User: A histidine sits in the middle of a binding site on a YpoC-like domain-containing protein from Bacillus benzoevorans. How does this minibinder meet it?

Target: MMKEQRITFFLDEWEKVKDELHGRFSKREQNDVPELMKKGIALFYEMIFWCNKGSVEFSREELEQLDLKPINAVERLSFITSRPSNYHSYVQLTELFIELEKIFSKEQIMKKASKP

Starting binder: MSEVLKVARKMMRKSKEELKKEKNEEKRMSIEDAISDLAKKEKQLEEKLKNGEGSDDELLIKFVIEYAIGYGHVMEDFFAEAFDLIAEIAKKQ

Modelled complex:
Amino acid sequence: MMKEQRITFFLDEWEKVKDELHGRFSKREQNDVPELMKKGIALFYEMIFWCNKGSVEFSREELEQLDLKPINAVERLSFITSRPSNYHSYVQLTELFIELEKIFSKEQIMKKASKP
Amino acid sequence: MSEVLKVARKMMRKSKEELKKEKNEEKRMSIEDAISDLAKKEKQLEEKLKNGEGSDDELLIKFVIEYAIGYGHVMEDFFAEAFDLIAEIAKKQ
Repeated sequence: MMKEQRITFFLDEWEKVKDELHGRFSKREQNDVPELMKKGIALFYEMIFWCNKGSVEFSREELEQLDLKPINAVERLSFITSRPSNYHSYVQLTELFIELEKIFSKEQIMKKASKP
Repeated sequence: MSEVLKVARKMMRKSKEELKKEKNEEKRMSIEDAISDLAKKEKQLEEKLKNGEGSDDELLIKFVIEYAIGYGHVMEDFFAEAFDLIAEIAKKQ
């Protein structure tokens, strides 16, 4: 219950950042893109740690240890972080959010099905 | 010429060919990113080879994995060929 409401908050905040990034890339405007990407990346880290540990505190070193994460998440985030101005980094980050939301939803369904 | 540089330059050539025929503006932006990124990476790979910072095989494996994870959806045909080359290197072990 509380975890689902927090996940909705992360996804709502990401939607705002995503729409802003989309507008910048559509106009070929780069000025705010690295800052917006950093915000989106931080939101993803907070969300994935919340999904796994119930805490928004995170470190990049701990990411590898998490059970609930998109395939190749460590490598994909490394790619995105090193290329914060690239349109393709925005595409990859968008996919990471979608995949994580699906993983979390599947986990919640599996927990409900296994309750005595 | 080292194998990693041959592969990087082939990827650059394929990316430019794909850009010419791609009509979707969002996919074009991703291909343009790959082209710009590859230009920087070629310089980095040349420097590492000159400095002895990794073997040709090590640099090739890292390059292909990094770019397949990052750009694989954009250039699927290229990465199928590139992974075949990595498999041949692994067989030599």

Expert: That is the target's H88, which hydrogen-bonds to binder S30, D33 and G70 and lies against Y71. Binder helix 2 also reaches target F25, R28 and Y87, while helix 3 meets E75, R76, F79 and Q92. Both touch target R83 and N86. All structures and outcomes here come from computer prediction, with no laboratory measurement behind them.

User: Starting with this binder as the working design, what does M29->Y/Y71->H do?

Expert: It is predicted to diminish binding sharply, and no reliable complex emerges. M29 normally rests against target F25 and Y87, while Y71 touches F79 and H88 and hydrogen-bonds to N86. A rigid tyrosine may fit worse than flexible methionine, or histidine may fall short of N86.

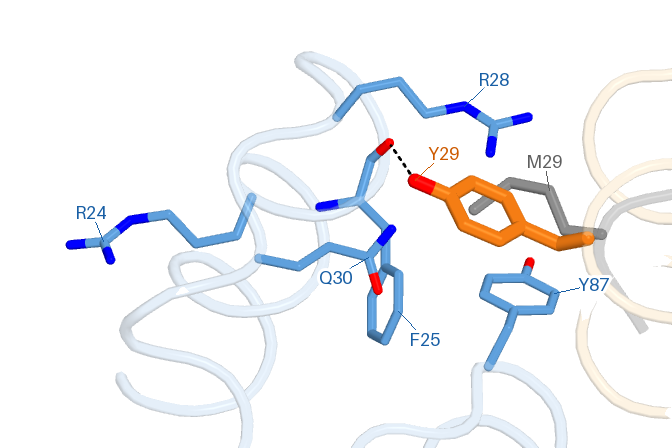
M29->Y near target F25, R28 and Y87, with the old side chain gray, the new one orange and target residues blue. Only one of the repeated predictions is pictured each time, with dashes for its possible hydrogen bonds; the discussion ignores those that don't recur across predictions.

User: What about D37->F/E66->H/Y71->Q?

Expert: A large predicted loss, with the binder's placement uncertain. D37 and E66 both form salt bridges with target R83, and neither replacement is negative. Glutamine also lacks Y71's ring.

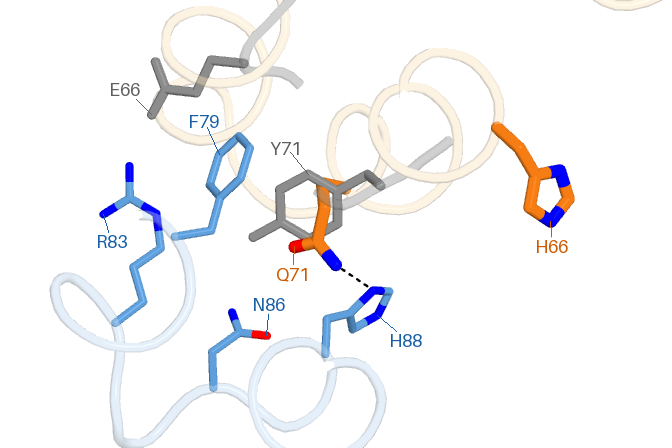
Y71->Q and E66->H near target F79, R83, N86 and H88.

User: And E26->R/D33->P/Y71->K?

Expert: It is predicted to be very harmful, leaving no trustworthy arrangement. E26 ordinarily touches target Y87, and D33 hydrogen-bonds to the backbone of Y87 and H88. Proline cannot make those bonds and may kink helix 2, while lysine puts a charge in Y71's aromatic site.

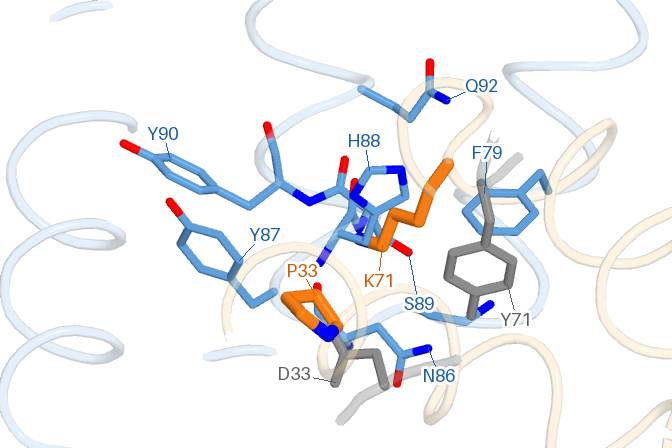
Y71->K and D33->P, overlaid on the earlier pose, near target F79, N86, Y87 and H88.

User: How does D33->N/G70->F fare?

Expert: Predicted binding drops steeply, and docking becomes unreliable. G70's backbone hydrogen-bonds to target H88 and Q92, so a ring there may crowd a close approach. Asparagine also removes D33's charge beside the target's backbone NH groups.

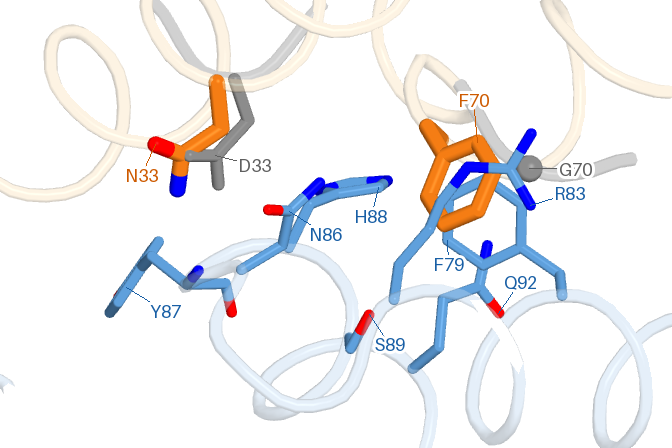
G70->F and D33->N, overlaid on the earlier pose, near target F79, Y87, H88 and Q92.

User: E32->F/Y71->F?

Expert: A heavy predicted loss, without a dependable complex. Phenylalanine cannot replace E32's salt bridge with target R28. At 71 it keeps the ring but lacks a hydroxyl for target N86. Either could matter.

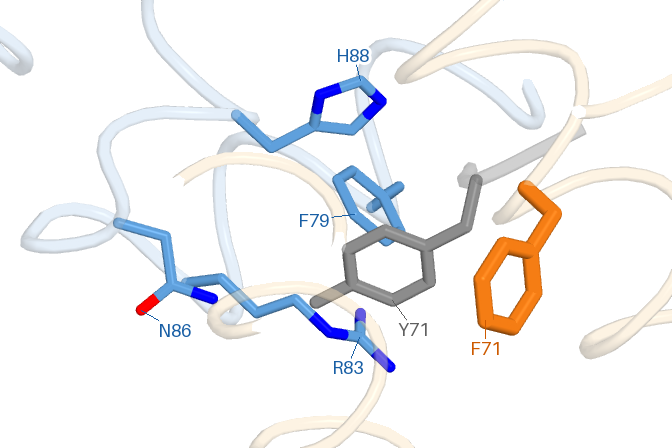
Y71->F, overlaid on the earlier pose, near target F79, R83, N86 and H88.

User: What happens with E32->D/E66->A/Y67->F?

Expert: This variant is predicted to diminish binding greatly, and its position is unresolved. Alanine removes E66's charge beside target R83, and a shorter acid at 32 may miss target R28. Y67 only grazes R83 to begin with.

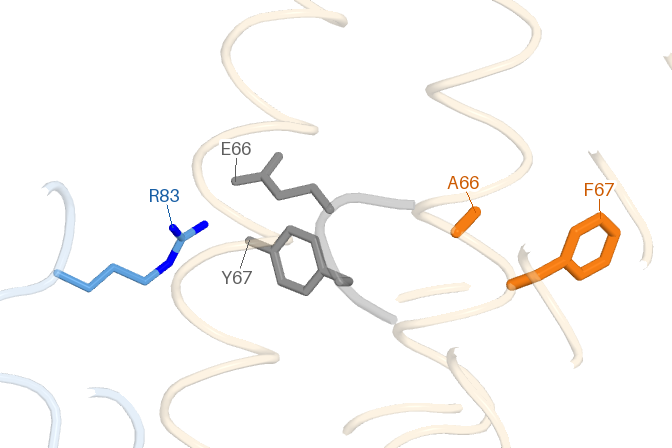
Y67->F and E66->A, overlaid on the earlier pose, beside target R83.

User: And E26->A/E66->D?

Expert: The pair is predicted to be strongly harmful, with no credible docking. Aspartate keeps E66's charge but may not reach target R83, and alanine offers target Y87 less surface than E26 does.

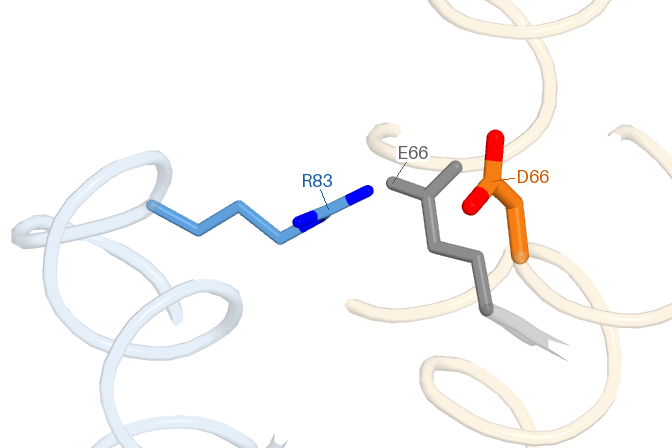
E66->D, overlaid on the earlier pose, beside target R83.

User: D57->A/I65->K/D84->E?

Expert: This is predicted to boost binding, and becomes the working design. None of these helix 3 positions holds a lasting target contact before or after, so contacts don't explain it. Alanine and glutamate favor helices more than aspartate does, which might steady the fold.

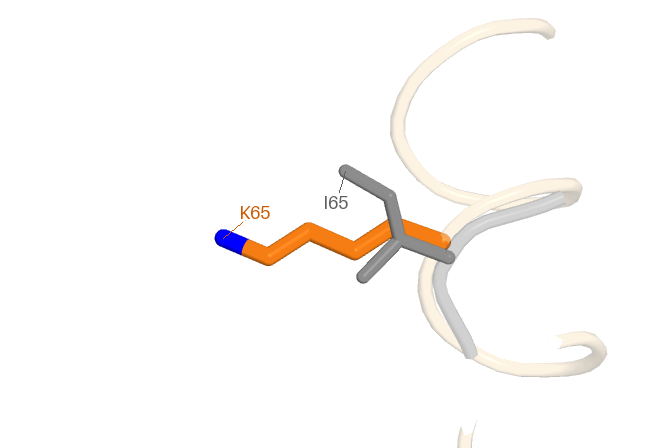
I65->K, with no target residue close enough to draw.

User: What does E18->A/H73->D do?

Expert: It brings a predicted gain, and both edits carry forward. Position 18, in helix 1, stays clear of the target. H73 has no consistent partner, whereas D73 hydrogen-bonds to target H88, and binder I69 now also touches target N72. The new bond plausibly helps despite the like charge of target E95 nearby, though the edits aren't separated.

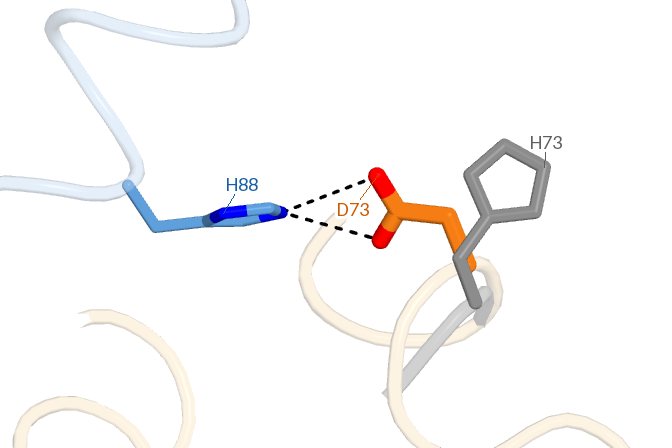
H73->D beside target H88.

User: And E25->M/D37->E/D73->N?

Expert: Binding is predicted to diminish substantially. E37 retains the salt bridge with target R83, and N73 hydrogen-bonds to both H88 and E95, which looks favorable. But M25 gives up the salt bridge with target R28. That is the clearest suspect, although losing the charge at 73 could also count.

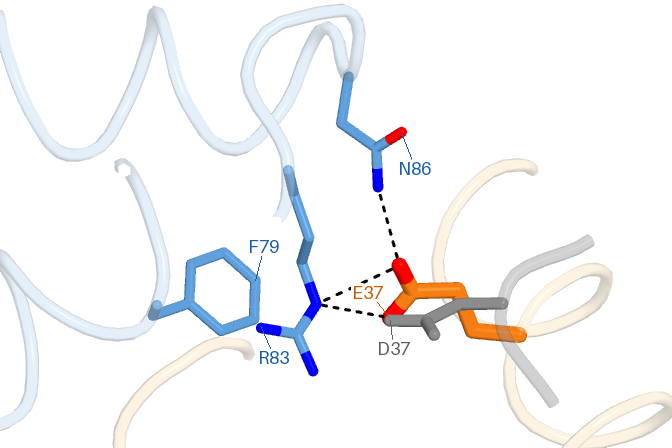
D37->E near target F79, R83 and N86.

User: What if K65->I/D73->H restores those starting residues?

Expert: That is predicted to be very harmful, and the binder shifts on the target. H73 merely brushes target E95, and the bond to H88 disappears. This supports a role for D73, but position 65 changes too, despite having no regular contact either way.

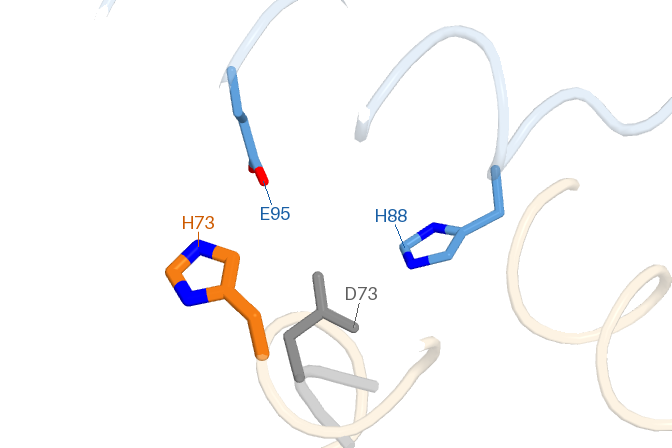
D73->H near target H88 and E95.

User: E25->R/D33->S/E66->L?

Expert: A large predicted loss. R25 cannot pair with target R28. S33 keeps the bond to target Y87's backbone but not H88's. L66 lies against target F79 and R83 without the salt bridge. Binder E26 also leaves Y87, and I69 loses its backbone bond to target Q92. Added hydrophobic contact apparently doesn't compensate.

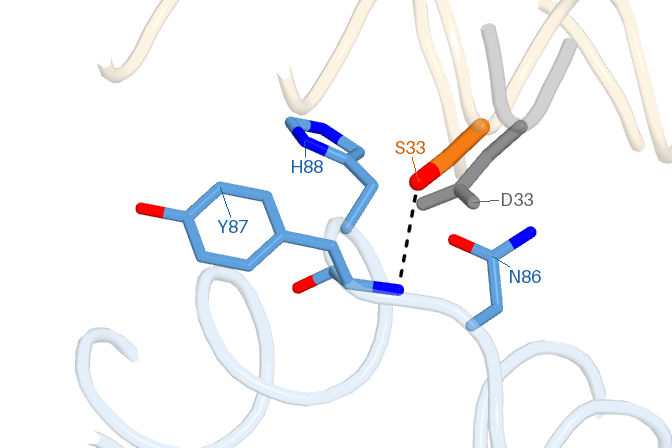
D33->S near target N86, Y87 and H88.

User: How about D37->M/Y71->L?

Expert: These edits are predicted to diminish binding severely, and the complex cannot be placed with confidence. Methionine lacks D37's charge for target R83. Leucine is hydrophobic, but has neither Y71's flat ring for target F79 and H88 nor its hydroxyl for N86.

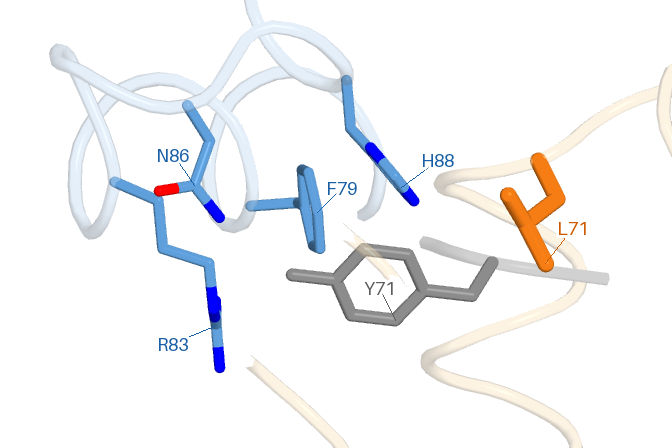
Y71->L near target F79, R83, N86 and H88.

User: And Y67->F/I86->A?

Expert: The pair is predicted to be helpful and joins the working design. F67 drops a faint contact with target R83, binder position 86 remains off the interface, and binder V74 now nestles against target H88. Helix 3 may settle differently, but the contacts don't show why. Y67->F also appears in the earlier loss with E32->D/E66->A, which points suspicion at those acid edits, though the background differs.

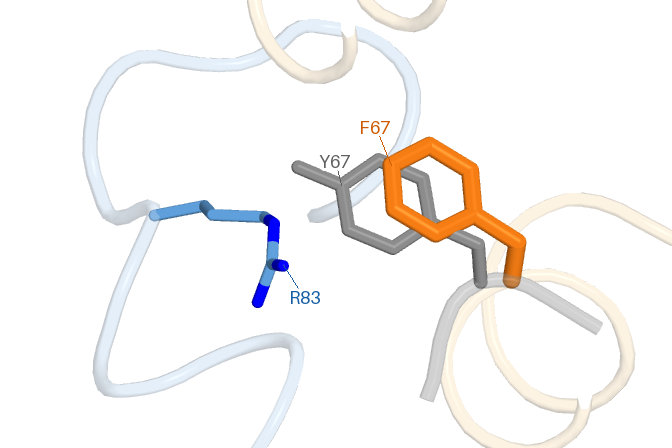
Y67->F beside target R83.

User: What does S30->D/G70->I/D73->E give?

Expert: A steep predicted loss. D30 still bonds to target H88 and touches Y87, while I70 keeps its backbone bonds and adds contact with target R76 and F79. However, E73 loses H88 while staying near negative E95. Binder E66 loses its R83 salt bridge, K40 approaches that like-charged arginine, and I69 lets go of target R76 and Q92. Extra bulk may be displacing helix 3.

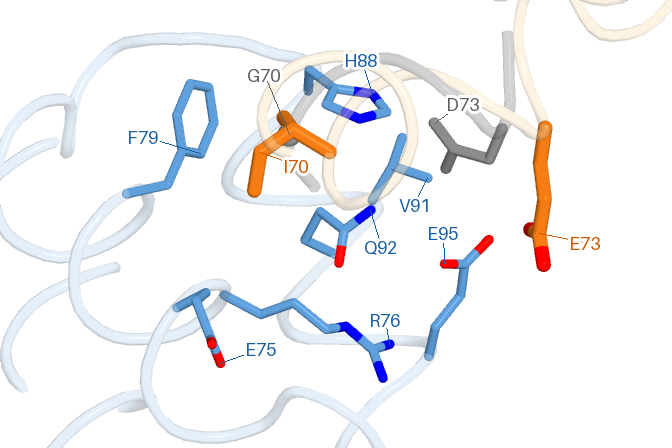
G70->I and D73->E near target R76, F79, H88, Q92 and E95.

User: S30->R/I69->E?

Expert: It is predicted to be highly harmful. R30 keeps the bond to target H88 and adds contact with Y87 and V91, and binder E26 gains a bond to Y87. But where I69 lies across target N72, E75 and R76, glutamate only skims the like-charged E75. The backbone bonds from 69 and 70 to target Q92 vanish, as does V74's contact with H88. Helix 3 seems to lose more than helix 2 gains.

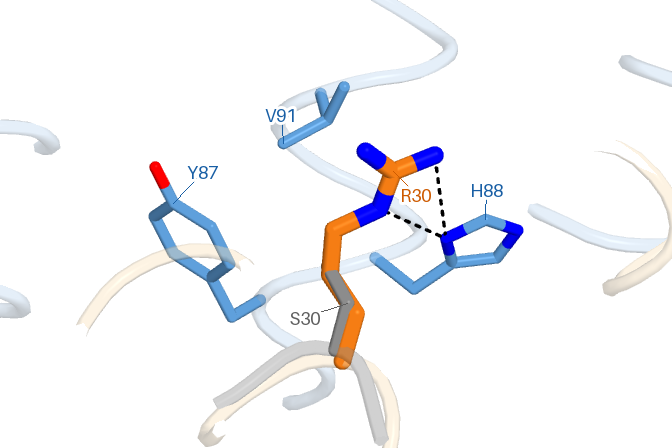
S30->R near target Y87, H88 and V91.

User: And E26->D/D56->E/I69->G?

Expert: Predicted binding falls sharply. D26 still touches target Y87 and adds a hydrogen bond, while position 56 stays out of contact. G69 keeps the backbone bond to target Q92 but has no side chain to cover N72, E75 and R76. That missing bulk is the likeliest cause, and glycine may also loosen the helix.

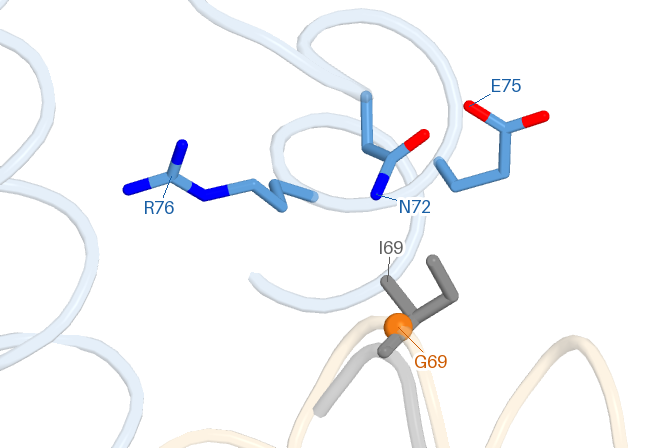
I69->G near target N72, E75 and R76.

User: What about S30->W/E66->G?

Expert: A major predicted loss, with no convincing bound structure. Tryptophan may be too large for S30's place against target H88, and glycine removes the salt bridge from 66 to target R83.

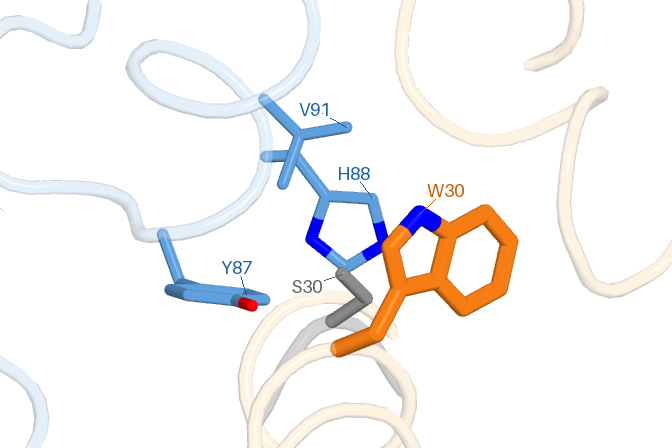
S30->W near target Y87, H88 and V91.

User: Which design comes out best overall?

Expert: The one carrying E18->A/D57->A/I65->K/Y67->F/H73->D/D84->E/I86->A. It is predicted to bind far better than the start, with a confidently modelled interface.

Final binder: MSEVLKVARKMMRKSKEALKKEKNEEKRMSIEDAISDLAKKEKQLEEKLKNGEGSDAELLIKFVKEFAIGYGDVMEDFFAEAFELAAEIAKKQ

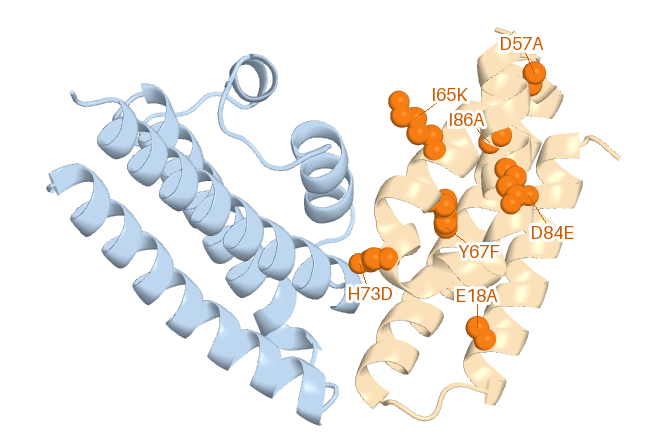
The final complex, target pale blue and binder pale orange, with side chains that differ from the start as orange spheres.

User: So what does this target want from a binder?

Expert: Every variant combines edits, so individual roles are inferred. The predictions favor surrounding target H88 closely, with a small hydrogen-bonding S30, D33 against the neighboring backbone, and glycine at 70. Y71 supplies a ring for target F79 and H88 and a hydroxyl for N86. A short acid at 73 and contact from V74 complete the set.

Further out, they favor acids facing the target's arginines: E25 and E32 for R28, D37 and E66 for R83. Flexible, hydrophobic M29 suits target F25 and Y87, with E26 alongside Y87. I69 provides bulk across target N72, E75 and R76, and the backbone at 69 and 70 bonds to Q92.

The changes to avoid, going by these predictions, are neutralizing those acids, shortening E66, enlarging positions 30 or 70, and replacing I69 or Y71, even when new contacts appear in exchange. The predicted gains come from preserving that core while editing its edge and positions away from the target.